Editing an antibody against ribosomal protein uL23

The target is uL23, a protein of the large ribosomal subunit, from Candidatus Moranbacteria. Its binding site combines a helix bearing charged side chains with neighbouring loops and a hydrophobic patch.

The target sequence is: MKESPLATRVLSRPRVTEKAYALNALNQYVFVVAKTATKKSVKRAVEEAYAVAVEKVRIIRLPAKKRVFGKNTGSKSAIKKAIISVAKGQTIELFKGGM

The starting antibody Fv is: VH: QVQLVQSGAEVKKPGSSVKVSCKASGGSLYIYFVSWVRQAPGQGLEWMGWINRYSDRENYAQKFQGRVIITADESSNTAYMELNSLKSEDTAVYYCAKVGEYEDSSGRLVPTLAYGIWGQGTMVTVSS VL: DIVLTQTPLSLPVSLGDQASISCRSSQSLLDIFGITRLHWYLQKPGQSPKLLIYKVSNRYSGVPDRFSGSGSGTDFTLKISRVEAEDLGVYFCSQTNLSMPLTFGAGTKLELK

In silico complex, binder last:
């Protein structure tokens, strides 16, 4: 076996928040992606996993944040997200999974 | 409604090559994600590879790596499969197939993630 | 590669019978997106495969409701509630797990007694 499928190396889970769901009406889909993900690798991964044409990818990096709460110090992990625009007339059904 | 029409049957000698075409009609761009599958007489189905023109990628089954070339031509809406160094065991019906779709409540097409649209098949016979 | 094992390999029936075909996968077909990409096809002699059921239990367009699919993980079943003459042929299960090689079961021949 040469290597893991591109989709599993690049994509984590789709985001299912209300804000992410509103973008689905605009044919845009949000995924948490690997730290090493690029626009090119995300486009390939989505097209191969969902059999759709991807027109545009935007990468959003939310850097780690420090939080101070009283004497405690914590940090929030960095998150890399991608917003995927799918070709007109196609869609991704993210919630048809099962029970 | 998308239809896949394949080129006609071919008889080939061992060591030669064959190139099978698969033309999509109905104005669809969905040939961008096309698989090729073959079936030897009396045998099951065997996947050969796929092409995705949007990512400019091909993926071939290990058995065919180095012998198969899958391409697509956007201007003619046609995909191609070329198999080189033919042997008698390559005698089979060769199919192109495209992912089937269904329509969601807003009229958009959702891929089933299964191959639902198949060409009629192309018989390739390899004999001396 | 993911191996799909079908049983039985031959299923003789009378018209009107219920038929049940099993497909077992060498590994779980549930992917990280919560999708199980197990599908069922019917192939008649001289014809291309016809998609019946996609993603375990969804009937493809134009497929009669006497066909149903079920299962999870590694074990899947196709049922025909009342076999009709047009249902005779070879049934294949297939999987399309995430950019992995597409594989097929060996087939189950549904034939008259």
């Amino acid at each position: 076996m040469k290597e893991s499928p591109l989709a599993t190396r690049v994509l984590s889970r789709p985001r299912v928040t209300e804000k992410a769901y509103a973008l689905n009406a605009l044919n845009q889909y949000v995924f948490v992606v690997a730290k090493t993900a690029t626009k090119k690798s995300v486009k390939r991964a989505v097209e191969e996993a969902y059999a759709v044409a991807v027109e545009k990818v935007r990468i959003i990096r939310l850097p780690a944040k420090k939080r101070v709460f009283g004497k405690n110090t914590g940090s929030k992990s960095a998150i890399k997200k991608a917003i995927i625009s799918v070709a007109k007339g196609q869609t991704i059904e993210l919630f048809k999974g099962g029970m | 409604q998308v239809q896949l029409v394949q080129s006609g049957a071919e008889v080939k000698k061992p060591g030669s090559s064959v190139k099978v075409s698969c033309k999509a009609s109905g104005g669809s761009l969905y040939i961008y994600f096309v698989s090729w599958v073959r079936q030897a007489p009396g045998q099951g189905l065997e996947w050969m590879g796929w092409i995705n023109r949007y990512s400019d990628r091909e993926n071939y089954a290990q058995k065919f790596q180095g012998r198969v070339i899958i391409t697509a031509d956007e201007s003619s809406n046609t995909a191609y499969m070329e198999l080189n160094s033919l042997k008698s065991e390559d005698t089979a019906v060769y199919y192109c197939a495209k992912v089937g779709e269904y329509e969601d409540s807003s009229g958009r097409l959702v891929p089933t993630l299964a191959y639902g649209i198949w060409g009629q098949g192309t018989m390739v016979t390899v004999s001396s | 590669d993911i191996v799909l094992t079908q049983t039985p390999l031959s299923l003789p029936v009378s018209l009107g019978d219920q038929a049940s075909i099993s497909c077992r996968s060498s590994q779980s077909l549930l992917d990280i997106f919560g999708i199980t990409r197990l599908h069922w096809y019917l192939q008649k002699p001289g014809q291309s495969p016809k998609l019946l059921i996609y993603k375990v239990s969804n009937r493809y367009s134009g497929v009669p409701d006497r066909f149903s699919g079920s299962g999870s993980g590694t074990d899947f079943t196709l049922k025909i509630s009342r076999v009709e003459a047009e249902d005779l042929g070879v049934y294949f299960c297939s999987q399309t797990n995430l950019s992995m090689p597409l594989t097929f079961g060996a087939g189950t021949k549904l034939e008259l007694k």

Numbering runs sequentially along each chain. All structures and binding effects here are computed estimates that would need experimental confirmation.

At the outset, heavy-chain CDR-H2 faces target helix residues Arg44, Glu47 and Glu48, CDR-H3 runs along the target loop at Gly89 and Thr91, and light-chain CDR-L1 meets target Thr8, Leu11, Ala49 and Tyr50.

The heavy-chain Leu113Arg mutant shows a large loss of predicted affinity against the starting design. Leu113, in CDR-H3, rests against target Tyr50, whereas with arginine no reliable bound arrangement emerges. A long, charged side chain is probably hard to accommodate in this nonpolar spot. Leucine stays.

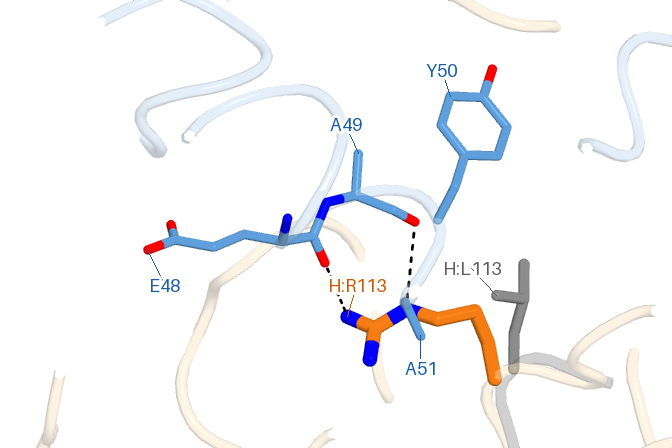
Heavy-chain Leu113Arg beside target Glu48, Ala49, Tyr50 and Ala51, with the old side chain gray, the new one orange and target residues blue. The close-ups each come from a single predicted structure, whose polar contacts are dashed; the discussion ignores those that don't recur across predictions.

Heavy-chain Glu58Thr raises predicted binding over the starting design. Neither residue at this CDR-H2 position keeps contact with the target, although light-chain Leu98 now reaches target Pro5. Removing a negative charge might help near an acidic helix, but the contacts do not establish a cause. This mutant becomes the best design so far.

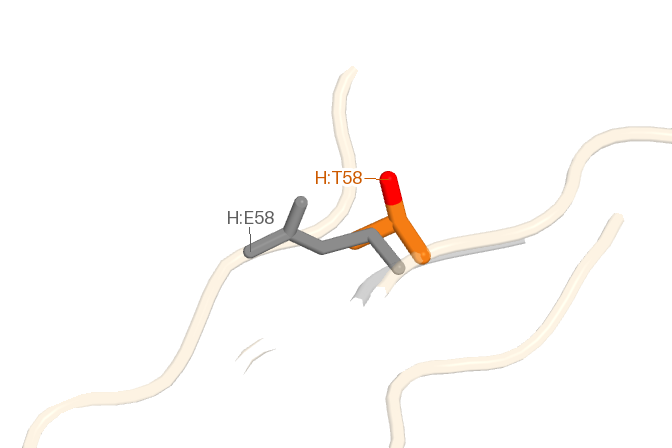
Heavy-chain Glu58Thr, with no target residue near enough to draw.

Once heavy-chain Tyr32Arg and Leu113Tyr and light-chain Phe33Val are made, the binder is expected to grip more loosely than the best design so far. Heavy-chain position 32 stays off the target, and Tyr113 still meets target Tyr50. In CDR-L1, valine keeps target Pro14, Phe31 and Tyr50 but loses Ala7 and Leu11, which phenylalanine reaches. Thinner hydrophobic coverage is a plausible cost, though no edit is isolated. All three are dropped.

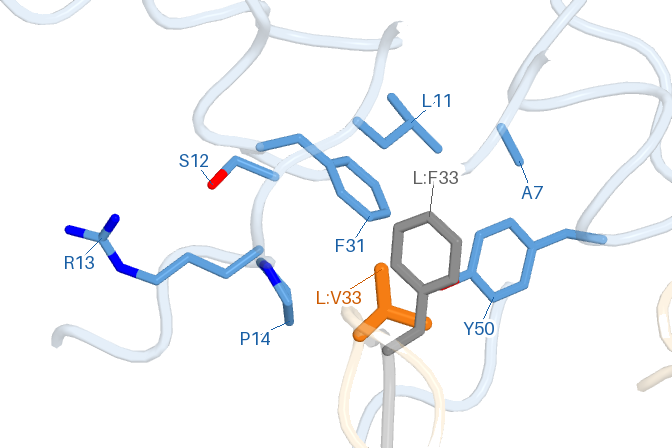
Light-chain Phe33Val with target Ala7, Leu11, Pro14, Phe31 and Tyr50.

With heavy-chain Ser55Met and Arg108Asn in place, predicted binding falls sharply. In CDR-H2, Met55 lies against target Glu47, where serine lay against Arg44. In CDR-H3, the shorter Asn108 keeps target Thr91 but loses Gly89. Heavy-chain Trp50, Tyr54 and Val99 also lose contacts with target Glu48, Glu47 and Ala51, respectively. Despite new light-chain contacts, the heavy chain seems less well seated, and either edit could be responsible. Neither is kept.

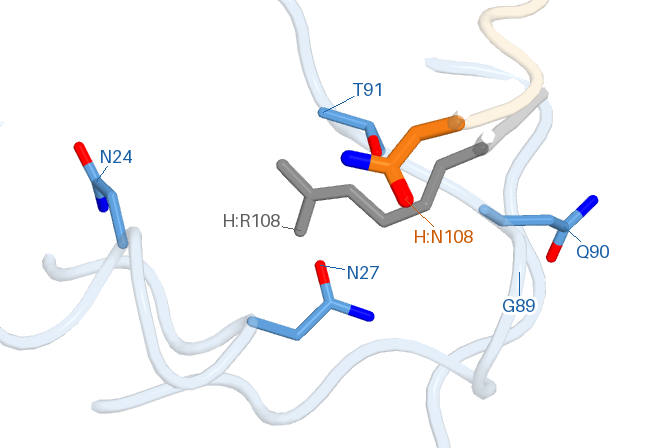
Heavy-chain Arg108Asn with target Asn24, Asn27, Gly89, Gln90 and Thr91.

The heavy-chain Val110Trp mutant is modelled as a weaker binder. Valine, in CDR-H3, sits against target Thr91 and Glu93, and tryptophan adds Ile92. However, neighbouring heavy-chain Pro111 lets go of target Ala51 and Val52, and light-chain Phe33 loses Ala7. The bulky ring probably displaces the loop, so what it gains locally is paid for nearby. Valine stays.

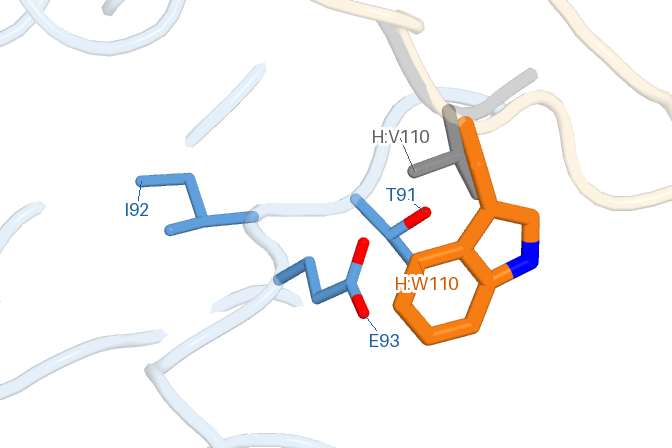
Heavy-chain Val110Trp with target Thr91, Ile92 and Glu93.

Next comes heavy-chain Val99Ala, which gives a predicted looser binder than the best design so far. Valine, at the base of CDR-H3, presses against target Ala51, while alanine only grazes it. In this pose, trimming the side chain probably leaves a gap that nothing else fills. The edit is set aside.

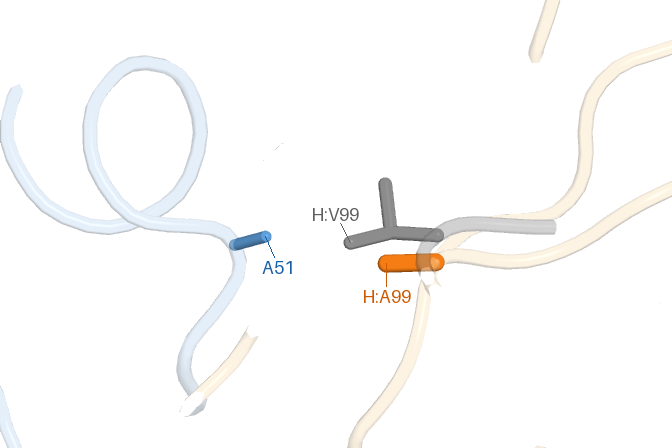
Heavy-chain Val99Ala beside target Ala51.

The heavy-chain Arg57Phe mutant has about the same predicted affinity as the best design so far. This CDR-H2 arginine forms a salt bridge with target Glu48 but also lies against the like-charged Arg44. Phenylalanine keeps the Arg44 contact without either charge interaction, and heavy-chain Ser55 gains a hydrogen bond to target Glu47. The losses and gains may cancel. Arginine stays.

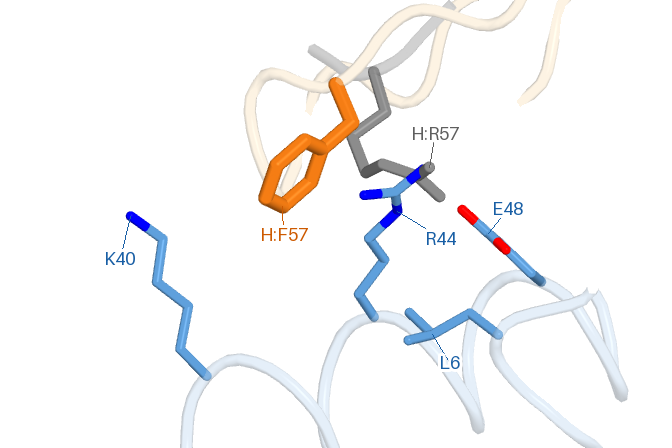
Heavy-chain Arg57Phe with target Leu6, Lys40, Arg44 and Glu48.

Light-chain Arg37Met lowers predicted binding. This CDR-L1 arginine donates a hydrogen bond to the backbone of target Ala49, which methionine cannot do and only brushes. Light-chain Phe33 also loses target Ala7. Carbonyls near the end of a helix often lack partners, which may be why a donor suits this spot. The edit is dropped.

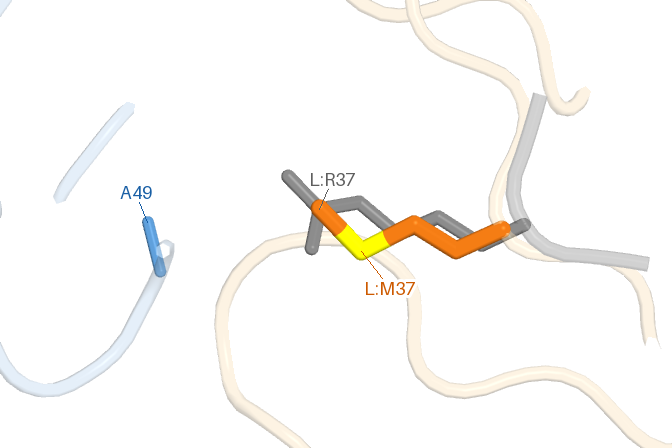
Light-chain Arg37Met beside target Ala49.

Once heavy-chain Asn52Leu and Val99Ala are made together, the binder is expected to grip more tightly. Asn52, in CDR-H2, only skims target Glu47 and Glu48, whereas leucine settles against Glu47 and Ala53. Ala99 has no lasting contact. The pose shifts, bringing heavy-chain Ile31 onto target Ala53 and Gly89, with a backbone hydrogen bond to Gln90, while some contacts with the helix and a backbone bond from heavy-chain Leu109 to Gly89 are lost.

Because Val99Ala alone lowers predicted binding, leucine is the likely source of the gain, perhaps by offering a nonpolar surface that reseats the heavy chain. Both edits enter the best design so far.

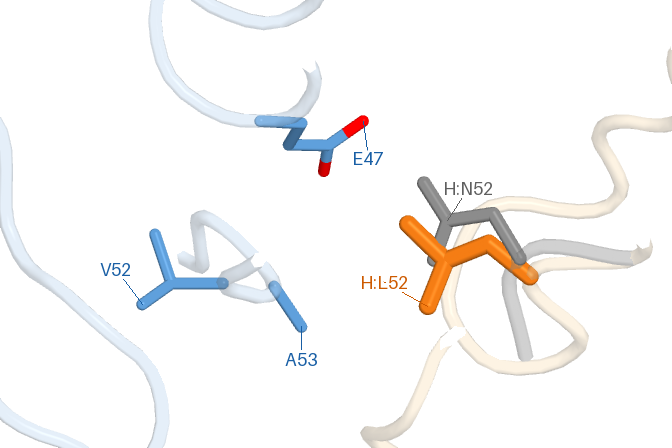
Heavy-chain Asn52Leu with target Glu47, Val52 and Ala53, the old binder overlaid on the new pose.

With heavy-chain Glu103Lys and Ala114Gly and light-chain Asn97Asp in place, predicted binding stays level. The two CDR-H3 positions are off the target before and after, and CDR-L3 position 97 only grazes target Pro5 either way. Light-chain Ser99 loses its contact with Pro5 and its hydrogen bond to target Glu48, at no evident net cost. None of the edits is kept.

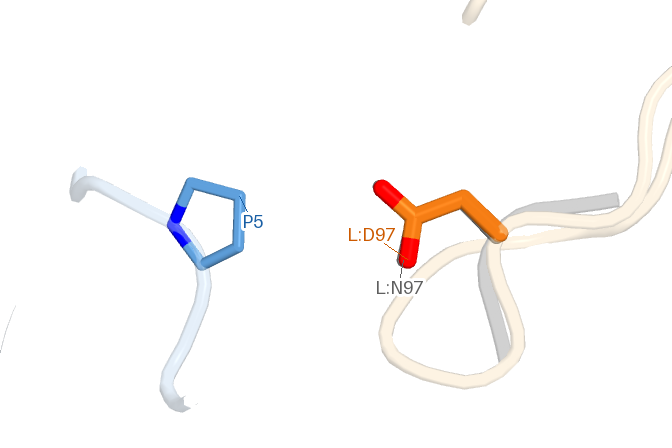
Light-chain Asn97Asp beside target Pro5.

The heavy-chain Glu101Asp mutant is modelled as equivalent to the best design so far. This CDR-H3 glutamate just reaches target Gly89, and the shorter aspartate keeps the charge but falls out of range. So marginal a contact apparently contributes little, and the edit is not adopted here.

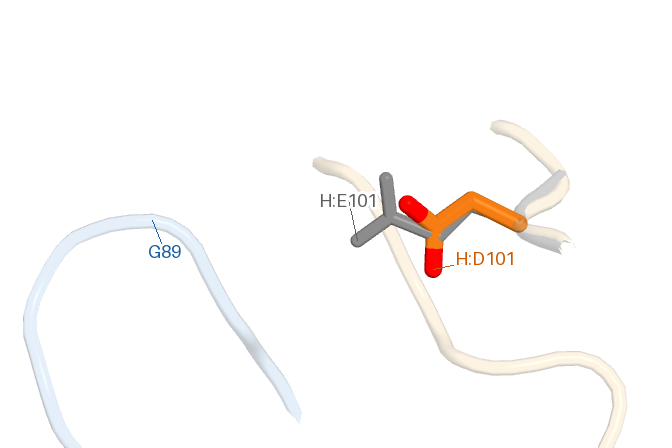
Heavy-chain Glu101Asp beside target Gly89.

Next come heavy-chain Arg53Ile and Glu101Asp with light-chain Pro101Arg, which together give a predicted tighter binder. None of the new side chains holds a contact with the target, and of the old ones only Glu101 grazes it. Instead, CDR-L3 rearranges: light-chain Leu98 trades target Glu48 for Pro5 and Ala49, and Met100 takes up Glu48. Heavy-chain Leu52 loses target Ala53.

Since Glu101Asp alone is neutral, the gain probably involves the CDR-H2 or CDR-L3 edit, or both, perhaps through loop shape. The contacts cannot separate them. All three join the best design so far.

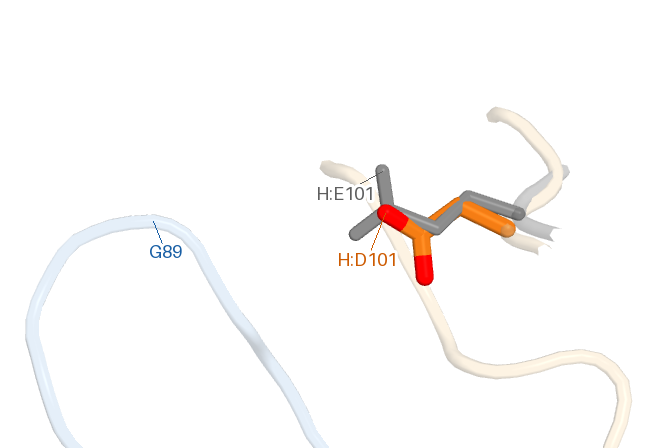
Heavy-chain Glu101Asp, one edit of this mutant, beside target Gly89.

The heavy-chain Leu113Val mutant shows essentially unchanged predicted affinity. Valine rests against target Tyr50 as leucine does. Together with the arginine result, this suggests that nonpolar character matters more here than the exact length of an aliphatic side chain. Leucine is retained.

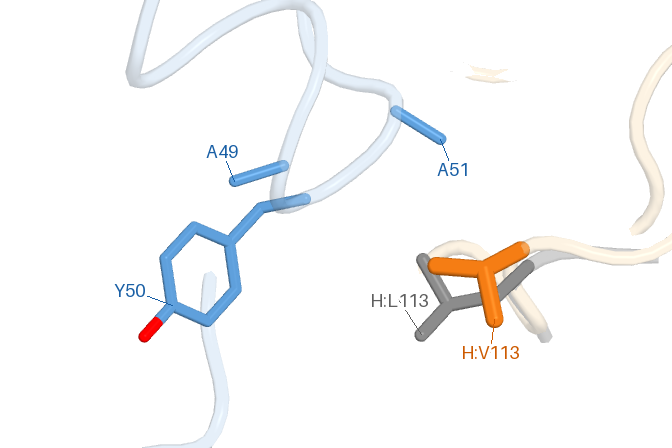
Heavy-chain Leu113Val with target Ala49, Tyr50 and Ala51.

Light-chain Ile32Gln and Arg37Ile send predicted binding far below that of the best design so far. Ile32 lies against target Thr8, with a backbone hydrogen bond to Arg13, and Arg37 bonds to the Ala49 backbone. The mutant has no dependable pose to inspect. Losing the arginine's bond fits the methionine result, and a polar glutamine may add to the damage, but their shares are unknown. Both CDR-L1 edits are dropped.

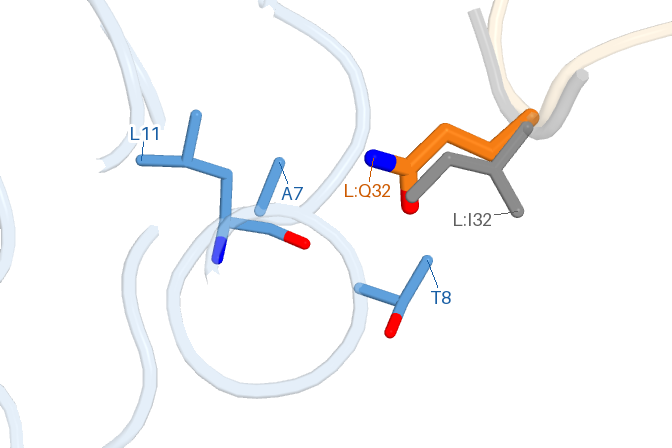
Light-chain Ile32Gln with target Ala7, Thr8 and Leu11, the mutant overlaid on the earlier design's pose.

Once heavy-chain Tyr30Arg and Tyr54Ala and light-chain Asn97Asp are made, the binder is expected to grip about as tightly as the best design so far. Tyr54, in CDR-H2, covers target Ala53, Glu55 and Ala87, while alanine only brushes Ala53. Heavy-chain position 30 remains off the target, and light-chain position 97 loses its faint contacts with Pro5 and Glu48. The tyrosine may be dispensable, or the other edits may mask its loss. None is kept.

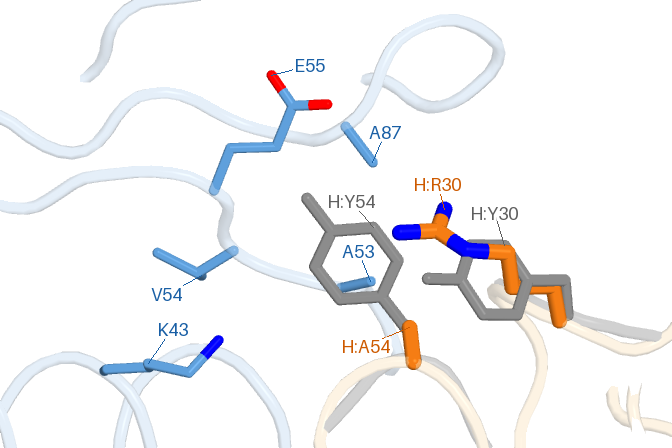
Heavy-chain Tyr54Ala and Tyr30Arg with target Lys43, Ala53, Val54, Glu55 and Ala87.

The best design overall carries heavy-chain Asn52Leu, Arg53Ile, Glu58Thr, Val99Ala and Glu101Asp, plus light-chain Pro101Arg. It is predicted to bind far better than the starting design, with a confidently modelled interface.

Its sequence is: VH: QVQLVQSGAEVKKPGSSVKVSCKASGGSLYIYFVSWVRQAPGQGLEWMGWILIYSDRTNYAQKFQGRVIITADESSNTAYMELNSLKSEDTAVYYCAKAGDYEDSSGRLVPTLAYGIWGQGTMVTVSS VL: DIVLTQTPLSLPVSLGDQASISCRSSQSLLDIFGITRLHWYLQKPGQSPKLLIYKVSNRYSGVPDRFSGSGSGTDFTLKISRVEAEDLGVYFCSQTNLSMRLTFGAGTKLELK

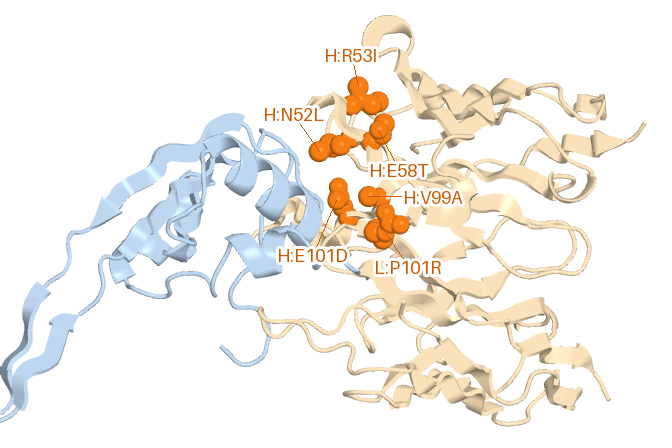
The final complex, with the target pale blue, the binder pale orange and side chains that differ from the start as orange spheres.

Against this target, the predictions favor nonpolar cover around target Tyr50, with leucine or valine at heavy-chain 113, and a hydrogen-bond donor, arginine, at light-chain 37 for the Ala49 backbone. They also support keeping light-chain Ile32 and Phe33 over target Thr8, Leu11 and Phe31, although both were changed only in combinations.

On the heavy chain, they favor Leu52 against target Glu47, in a pose that brings Ile31 to Ala53 and Gln90. A compact Val110 suits the target loop, where Leu109 bonds to the Thr91 backbone and Pro111 covers Ala51 and Val52. Position 57 accepts arginine or phenylalanine, and positions off the interface can matter in ways the contacts leave unexplained.

The predictions argue against arginine at heavy-chain 113, tryptophan at 110, shrinking Val99 on its own, combining Ser55Met with Arg108Asn, and replacing light-chain Arg37 with a nonpolar side chain.